Designing a nanobody against Corynebacterium glutathione peroxidase

Our target is a glutathione peroxidase from Corynebacterium, a member of an enzyme family that reduces peroxides.

The target sequence: MTDNIRNIPLTLNDGTETTLNEIAGDNAVLLVNTASQCGLTPQYEGLQNLQDTYGQRGLTVVGAPCNQFKGQEPGSDEEIRDFVCTRFNATFPLLSKLEVNGPGAHPLYKELTKVADSAGEAGDVAWNFEKFLITPSGAVAARIRPRTEPQEPEVTAAIDATLATS

Our starting nanobody: QVQLQESGGGLVQAGGSLRLSCAASGTIISRYATGWYRQAPGKEREFVATINRYGFPGYADSVKGRFTISRDNAKNTVYLQMNSLKPEDTAVYYCAVLLDDDEEDDYWGQGTQVTVSS

The two are predicted to dock like this:
């Protein structure tokens, strides 16, 4: 039983066993389930811009590839990494492909989906590119739905507020 | 109206090759991910290969190294080159255009039969 979601075991895209605490240290984490074949896939550009803007100020973006939404992430971990790095020059970590909903959901997402968004709605991840902002202490500061672009004011304000309280 | 027409299926000996084509009309397939899926009798439809809008392919483990997906944007056509065919590749092969919107169904062709004899 983990008391802090940042200690839940994870696997990086390269097979390395880790945790959010090991990935991000004392940084806040913006965790986003991703796909390579979605209309929202261009959000990778905005996610990298957030990493560039906030990285030195205490933010780590983490991508969690997931094939559960219309099968839009069918490739291997290697194919996913090659695409994201080549097309978007992403420097933030990617996890090994995982499930976010259903009986096979990764334990991290089983905890995250209990948290409500700003409209008071918890539950299953709604689509590709849903965003969870996780504080250094392991609290979920914001749950941001898929169609909100990474650099929209809602997202940057949540990041600013989270970083200000650390 | 979107229409997807598969062709190139047939009967082939194990170790042989086939090339499937999927000609699309009513949409521009380079704006979407497109791909191939297959369904053997009594089994669920399974992923075979896709090519995303950026031209990057993805493959099921069972076909990686043997199958190659490609797209010709000028002809609005996606292809599946199938080499080193095995009897377990026997299935109806479907072309699909994978829509971005969670509220709309993807477009599917009628399918083309591939039968690999031992």

The site takes in the target's loop from Ser36 to Gly39, the helix beginning just after it, and a second loop from Lys70 to Pro74. Nearby are helical Glu79, Phe83, Arg87 and Phe88, and loop residues Trp127 and Arg147. Numbering runs sequentially along each chain, without an antibody scheme.

All the structures and effects here come from computation, not experiment. Each design changes the binder and is compared with the best so far, which we call the reference.

1. If the binder is given N52M and D100S, it is predicted to bind far worse. In the reference, Asn52 in CDR2 and Asp100 in CDR3 hydrogen-bond to the backbone of target Ser36 and Gly39, respectively. The new design cannot be placed reliably. Losing these polar anchors may be the cause, but we cannot separate the substitutions.

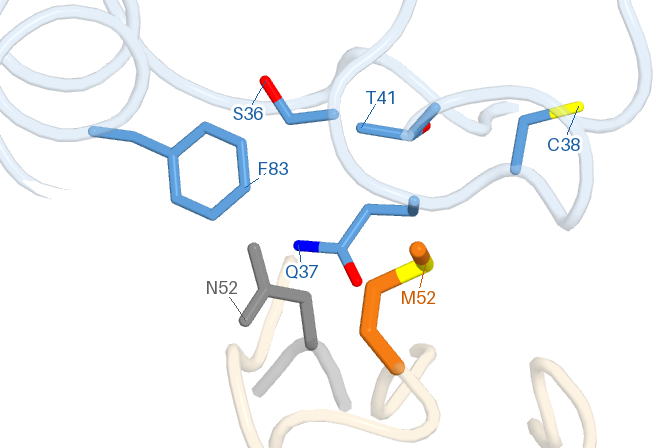
N52M near target Ser36, Gln37 and Phe83, with the old side chain gray, the new one orange and target residues blue. Here and below, any dashes link polar atoms that lie close in one sampled model; the description keeps to bonds found in a majority of the models.

2. Predicted affinity after Y54W: about unchanged. Tyr54 in CDR2 rests against target Phe83, Arg87 and Phe88. Tryptophan keeps these partners and reaches Thr41 and Pro42, so a larger ring seems to fit. Elsewhere, hydrogen bonds are both gained and lost, perhaps cancelling out. We keep tyrosine.

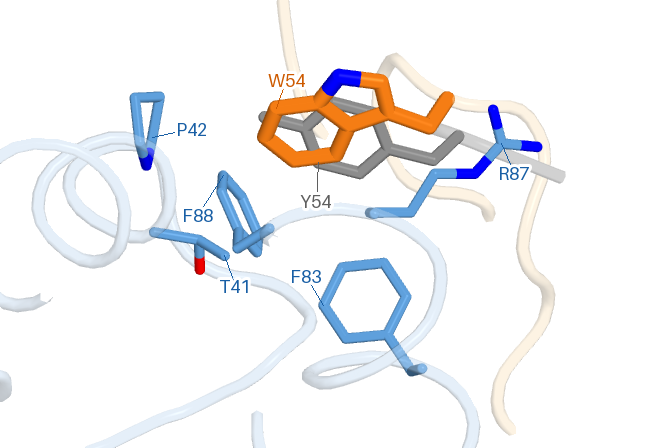
Y54W among target Thr41, Pro42, Phe83, Arg87 and Phe88.

3. Modelling P57Y suggests poorer binding. Pro57 in CDR2 only grazes target Glu79, and the tyrosine design has no dependable pose. Contacts explain little here, though proline may help hold the loop's shape.

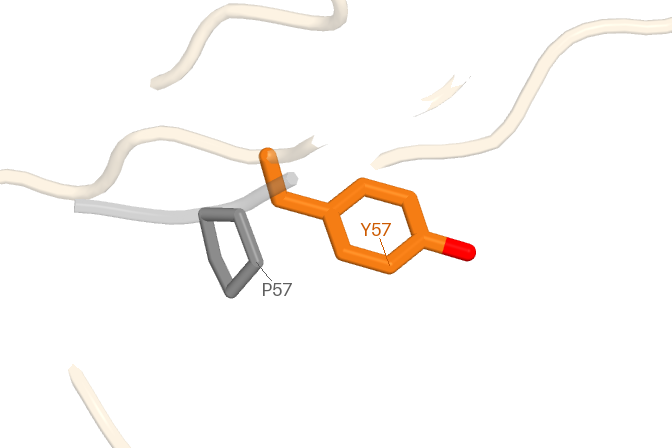
P57Y, with no target residue close enough to draw.

4. Expected effect on affinity, T50H: detrimental. Thr50 in CDR2 sits against target Gln37 and hydrogen-bonds to it. With histidine, the binder's placement is uncertain. A bulky ring probably cannot reproduce the close fit of a small hydroxyl-bearing side chain.

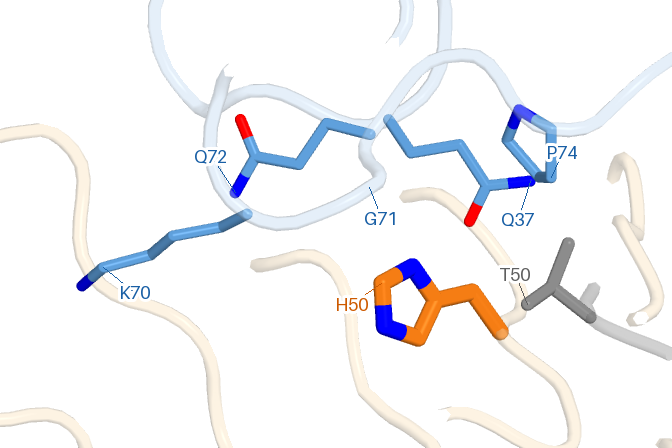
T50H near target Gln37, Gln72 and Pro74.

5. In silico, Y54S should lower affinity sharply. Serine offers a hydroxyl but no ring to cover target Phe83, Arg87 and Phe88, and no reliable pose emerges. We can infer that the ring's broad surface matters.

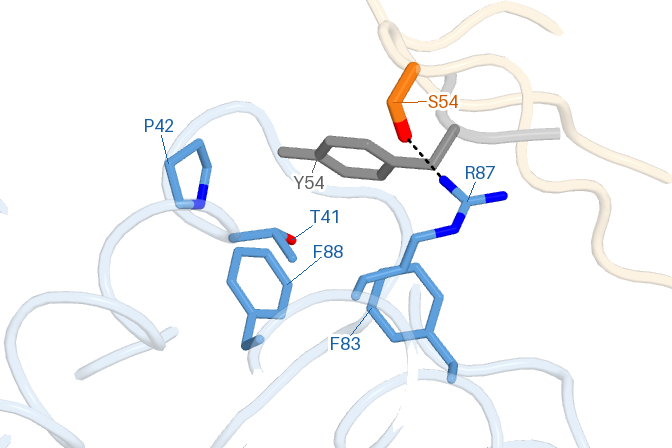
Y54S facing target Phe83, Arg87 and Phe88.

6. Should Y54S and E104Y be made together, recognition is predicted to deteriorate greatly. Glu104 in CDR3 bonds to target Lys70 through its backbone, and the new complex is too uncertain to tell whether that survives. Y54S alone fares similarly, so we learn only that E104Y does not rescue it.

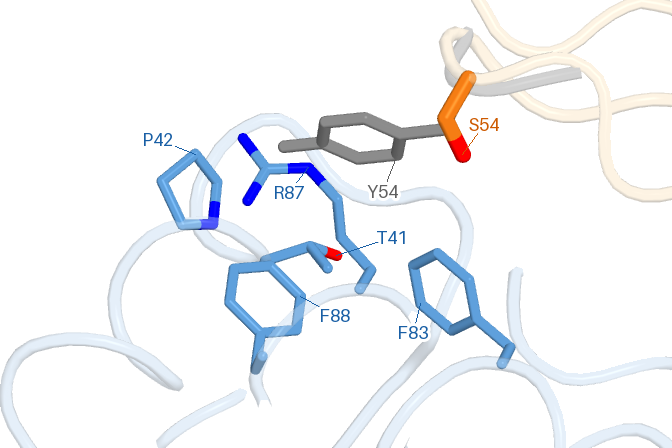
Y54S near target Phe83, Arg87 and Phe88, with the variant laid onto the earlier design's pose.

7. If the binder is given Y54F, it is predicted to bind worse. Phenylalanine retains the ring that meets target Phe83, Arg87 and Phe88, yet the binder cannot be positioned with confidence. Since tryptophan is tolerated, this patch may prefer a large ring with a polar group, although tyrosine shows no hydrogen bond here.

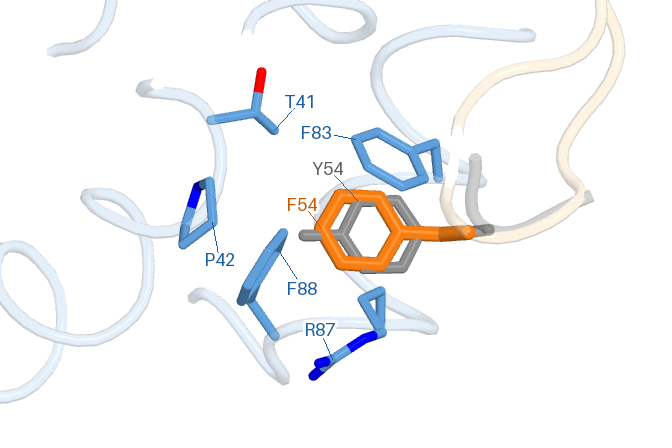
Y54F beside target Pro42, Phe83, Arg87 and Phe88.

8. Predicted affinity after N52Y: greatly reduced. The small amide that bonds to target Ser36 gives way to a large ring, and the pose becomes unreliable. This time the substitution stands alone, suggesting that position 52 needs a compact partner for the target's backbone.

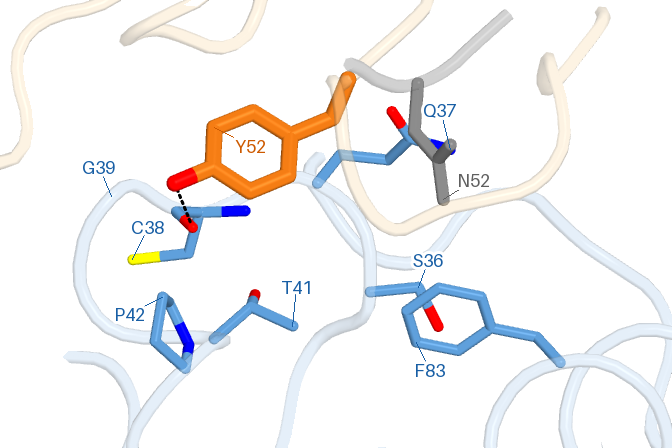
N52Y near target Ser36, Gln37, Cys38 and Phe83.

9. Modelling G55D with D101G suggests much better binding. Position 55 in CDR2 makes no steady contact before or after. In CDR3, Asp101 has a backbone hydrogen bond to target Lys70, whereas glycine merely brushes Trp127. The pose shifts: binder Tyr37 and Asn52 gain hydrogen bonds to target Lys70 and Gln37, respectively, and binder Arg53 meets Pro42.

Those same gains accompany Y54W without benefit, so they are not the whole explanation. The loops may settle more comfortably, but neither substitution can take the credit alone. Both enter the reference.

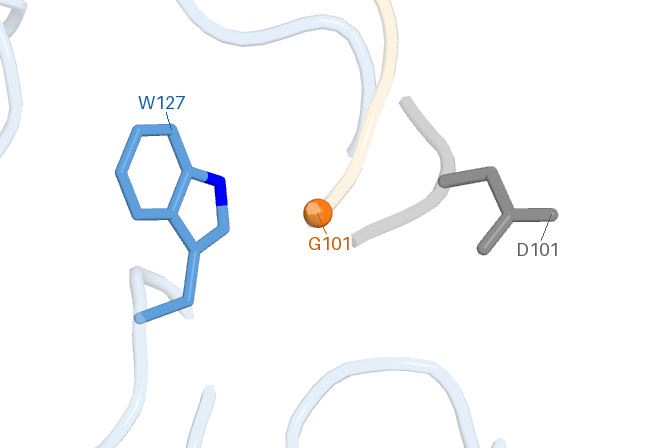
D101G near target Trp127, with the old binder laid onto the new pose.

10. Expected effect on affinity, R53M: beneficial. Both side chains lie against target Pro42, but methionine plausibly suits that nonpolar ring better, offering a flexible chain without a charge. Beyond CDR2, binder Tyr37 and Phe47 pack against target Lys70 and Gly71, and binder Asp105 gains a salt bridge to Arg147. We carry R53M forward.

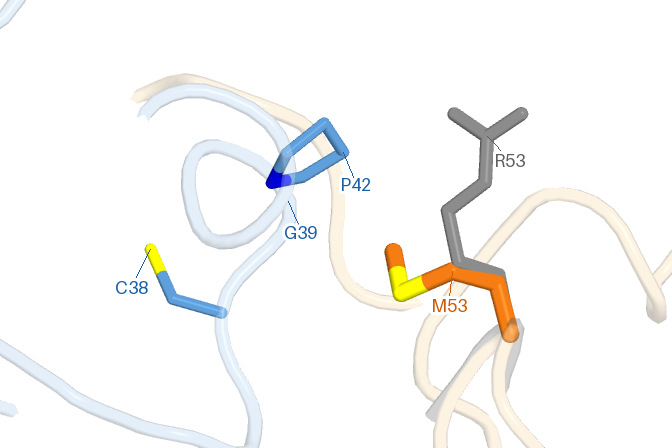
R53M beside target Cys38, Gly39 and Pro42.

11. In silico, F56Y should leave affinity much the same. Phe56 in CDR2 contacts target Ser36, Glu79 and Phe83, while its backbone bonds to Gln37. Tyrosine trades the packing on Glu79 for a hydrogen bond to that residue's backbone, apparently an even exchange. Phenylalanine stays.

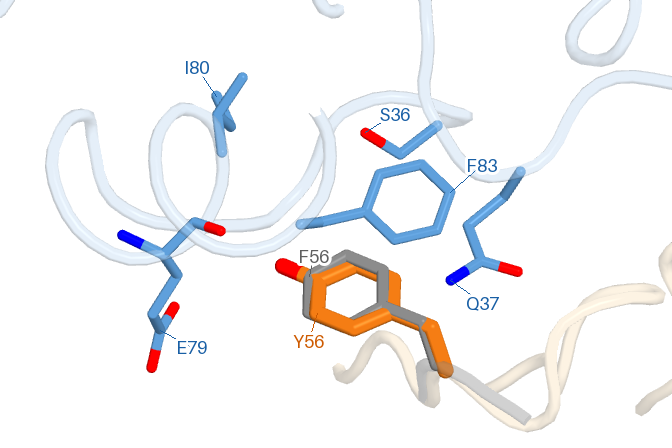
F56Y among target Ser36, Gln37, Glu79 and Phe83.

12. Should I51E be made, recognition is predicted to deteriorate. Either side chain makes only glancing contact with target Gln37, so the interface does not explain the loss. This CDR2 position usually faces a nanobody's core, where a charge would be unwelcome.

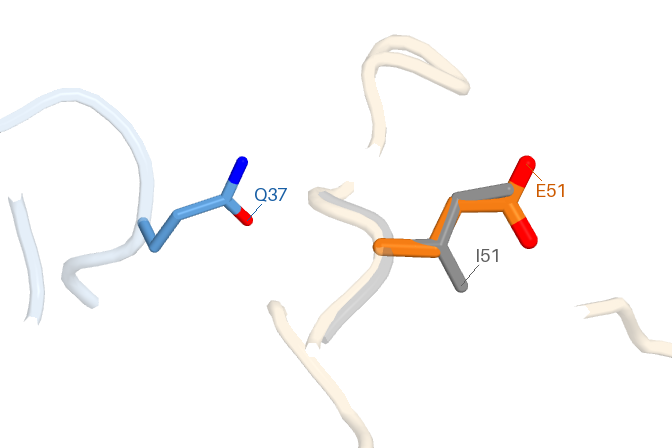
I51E near target Gln37.

13. If the binder is given A33H and P57Q, it is expected to bind far worse. Ala33 in CDR1 rests on target Gln37, while histidine adds hydrogen bonds to the backbone from Gln37 to Gly39. Position 57 remains peripheral. However, binder Tyr37, Phe47 and Leu98 lose their packing on the target's Lys70 loop. Histidine may wedge that side away, or losing proline may disturb CDR2. Either way, extra hydrogen bonds do not guarantee a better design.

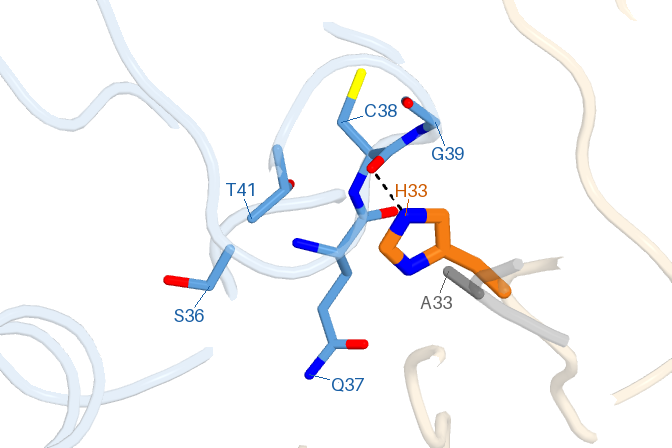
A33H beside target Gln37, Cys38 and Gly39.

14. Predicted affinity after Y54H: greatly reduced. Histidine keeps tyrosine's contacts with target Phe83, Arg87 and Phe88, and even adds a hydrogen bond to Arg87. The contacts alone do not predict this loss. Presumably the smaller, more polar ring covers the patch less effectively.

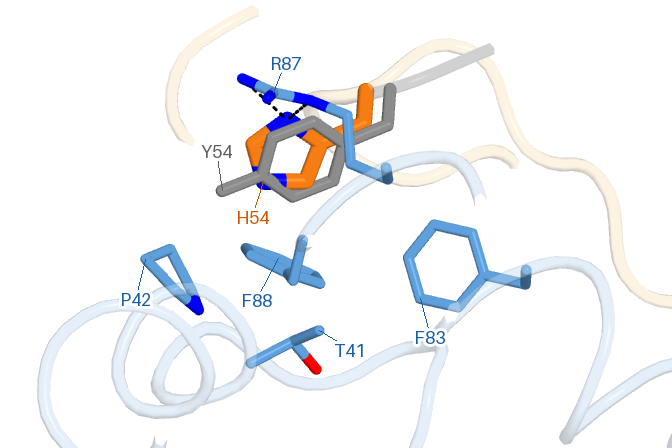
Y54H facing target Phe83, Arg87 and Phe88.

15. Modelling F56E with L98F suggests poorer binding. Glu56 keeps the backbone bond to target Gln37 and touches Phe83, but gives up Ser36 and Glu79, whose negative charge may repel it. In CDR3, Leu98 rests on target Gln72, while phenylalanine contacts Lys70 instead. Either substitution could be responsible.

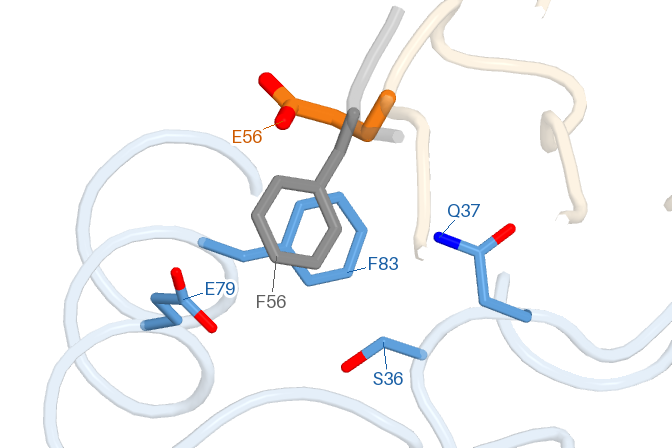
F56E near target Ser36, Gln37, Glu79 and Phe83.

16. Expected effect on affinity, N52K with Y54K: strongly detrimental. Lys52 loses the hydrogen bond to target Ser36, and Lys54 has no steady contact. The pose shifts, with binder Met53 moving onto target Phe83 and Phe88 while framework packing is lost. Flexible positive chains seem poor replacements for the amide and ring, though their separate costs are unknown.

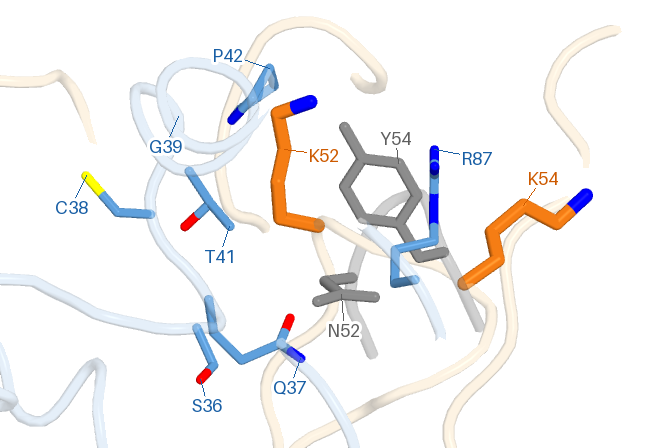
N52K and Y54K near target Ser36, Gln37, Pro42 and Arg87.

17. In silico, G58Y should lower affinity sharply. Gly58 in CDR2 just skims target Gln37 and Pro74. Tyrosine packs extensively there and hydrogen-bonds to Ser36, but binder Tyr37 and Phe47 lose their hold on target Lys70 and Gly71. The added bulk probably props the framework away from that loop.

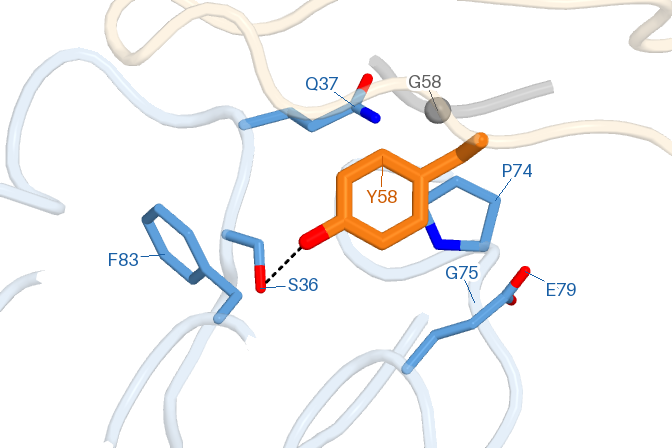
G58Y among target Ser36, Gln37, Pro74 and Glu79.

18. Should A33P be made, recognition is predicted to improve. Proline keeps alanine's contact with target Gln37 and extends it to Cys38, while binder Asp100 gains a salt bridge to Arg147. Its compact ring may fill the space and stiffen CDR1 without crowding its neighbours. This becomes the reference.

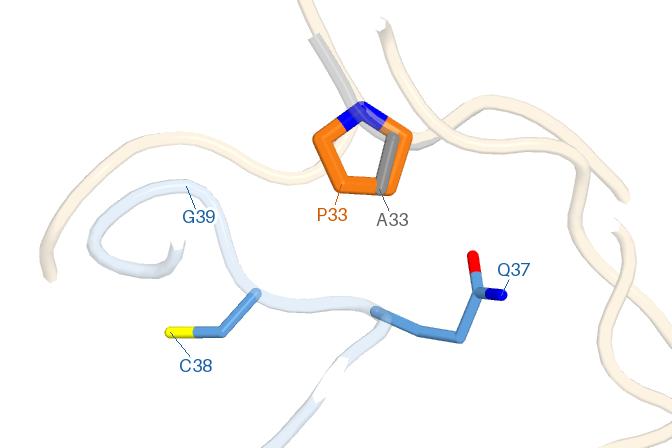
A33P beside target Gln37, Cys38 and Gly39.

Our best design therefore combines A33P, R53M, G55D and D101G. Its modelled interface is confident, and it is predicted to bind far better than the starting nanobody.

The final sequence: QVQLQESGGGLVQAGGSLRLSCAASGTIISRYPTGWYRQAPGKEREFVATINMYDFPGYADSVKGRFTISRDNAKNTVYLQMNSLKPEDTAVYYCAVLLDGDEEDDYWGQGTQVTVSS

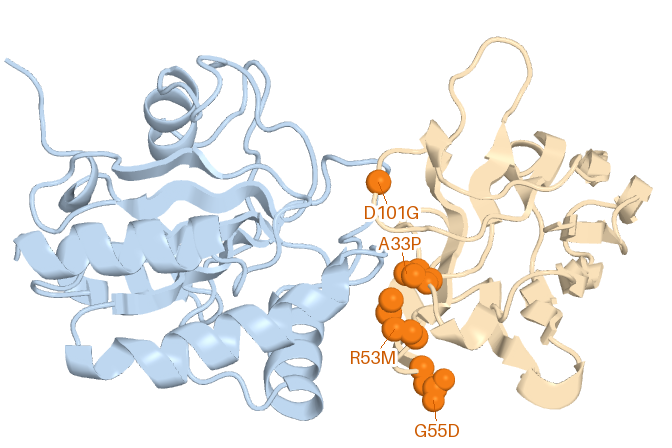
The final complex, with the target pale blue, the binder pale orange and side chains that differ from the start as orange spheres.

So what does this target want? Against its Ser36 to Gly39 loop, the predictions favor compact binder residues: proline at 33, and hydrogen-bonding threonine at 50 and asparagine at 52. Against its helices, they favor methionine at 53 on Pro42, tyrosine or tryptophan at 54 over Phe83, Arg87 and Phe88, and phenylalanine or tyrosine at 56.

Around this centre, the favored model has binder Tyr37, Phe47 and Leu98 holding the Lys70 loop. Binder Lys64, Asp100 and Glu103 form salt bridges with target Glu79, Arg147 and Lys70, respectively. Asp55 and Gly101 are supported only as a pair.

The predictions argue against bulk at 50, 52 and 58, smaller side chains at 54, an acid at 51 and tyrosine in place of Pro57. Above all, they discourage adding local contacts at the expense of the framework's hold on the Lys70 loop.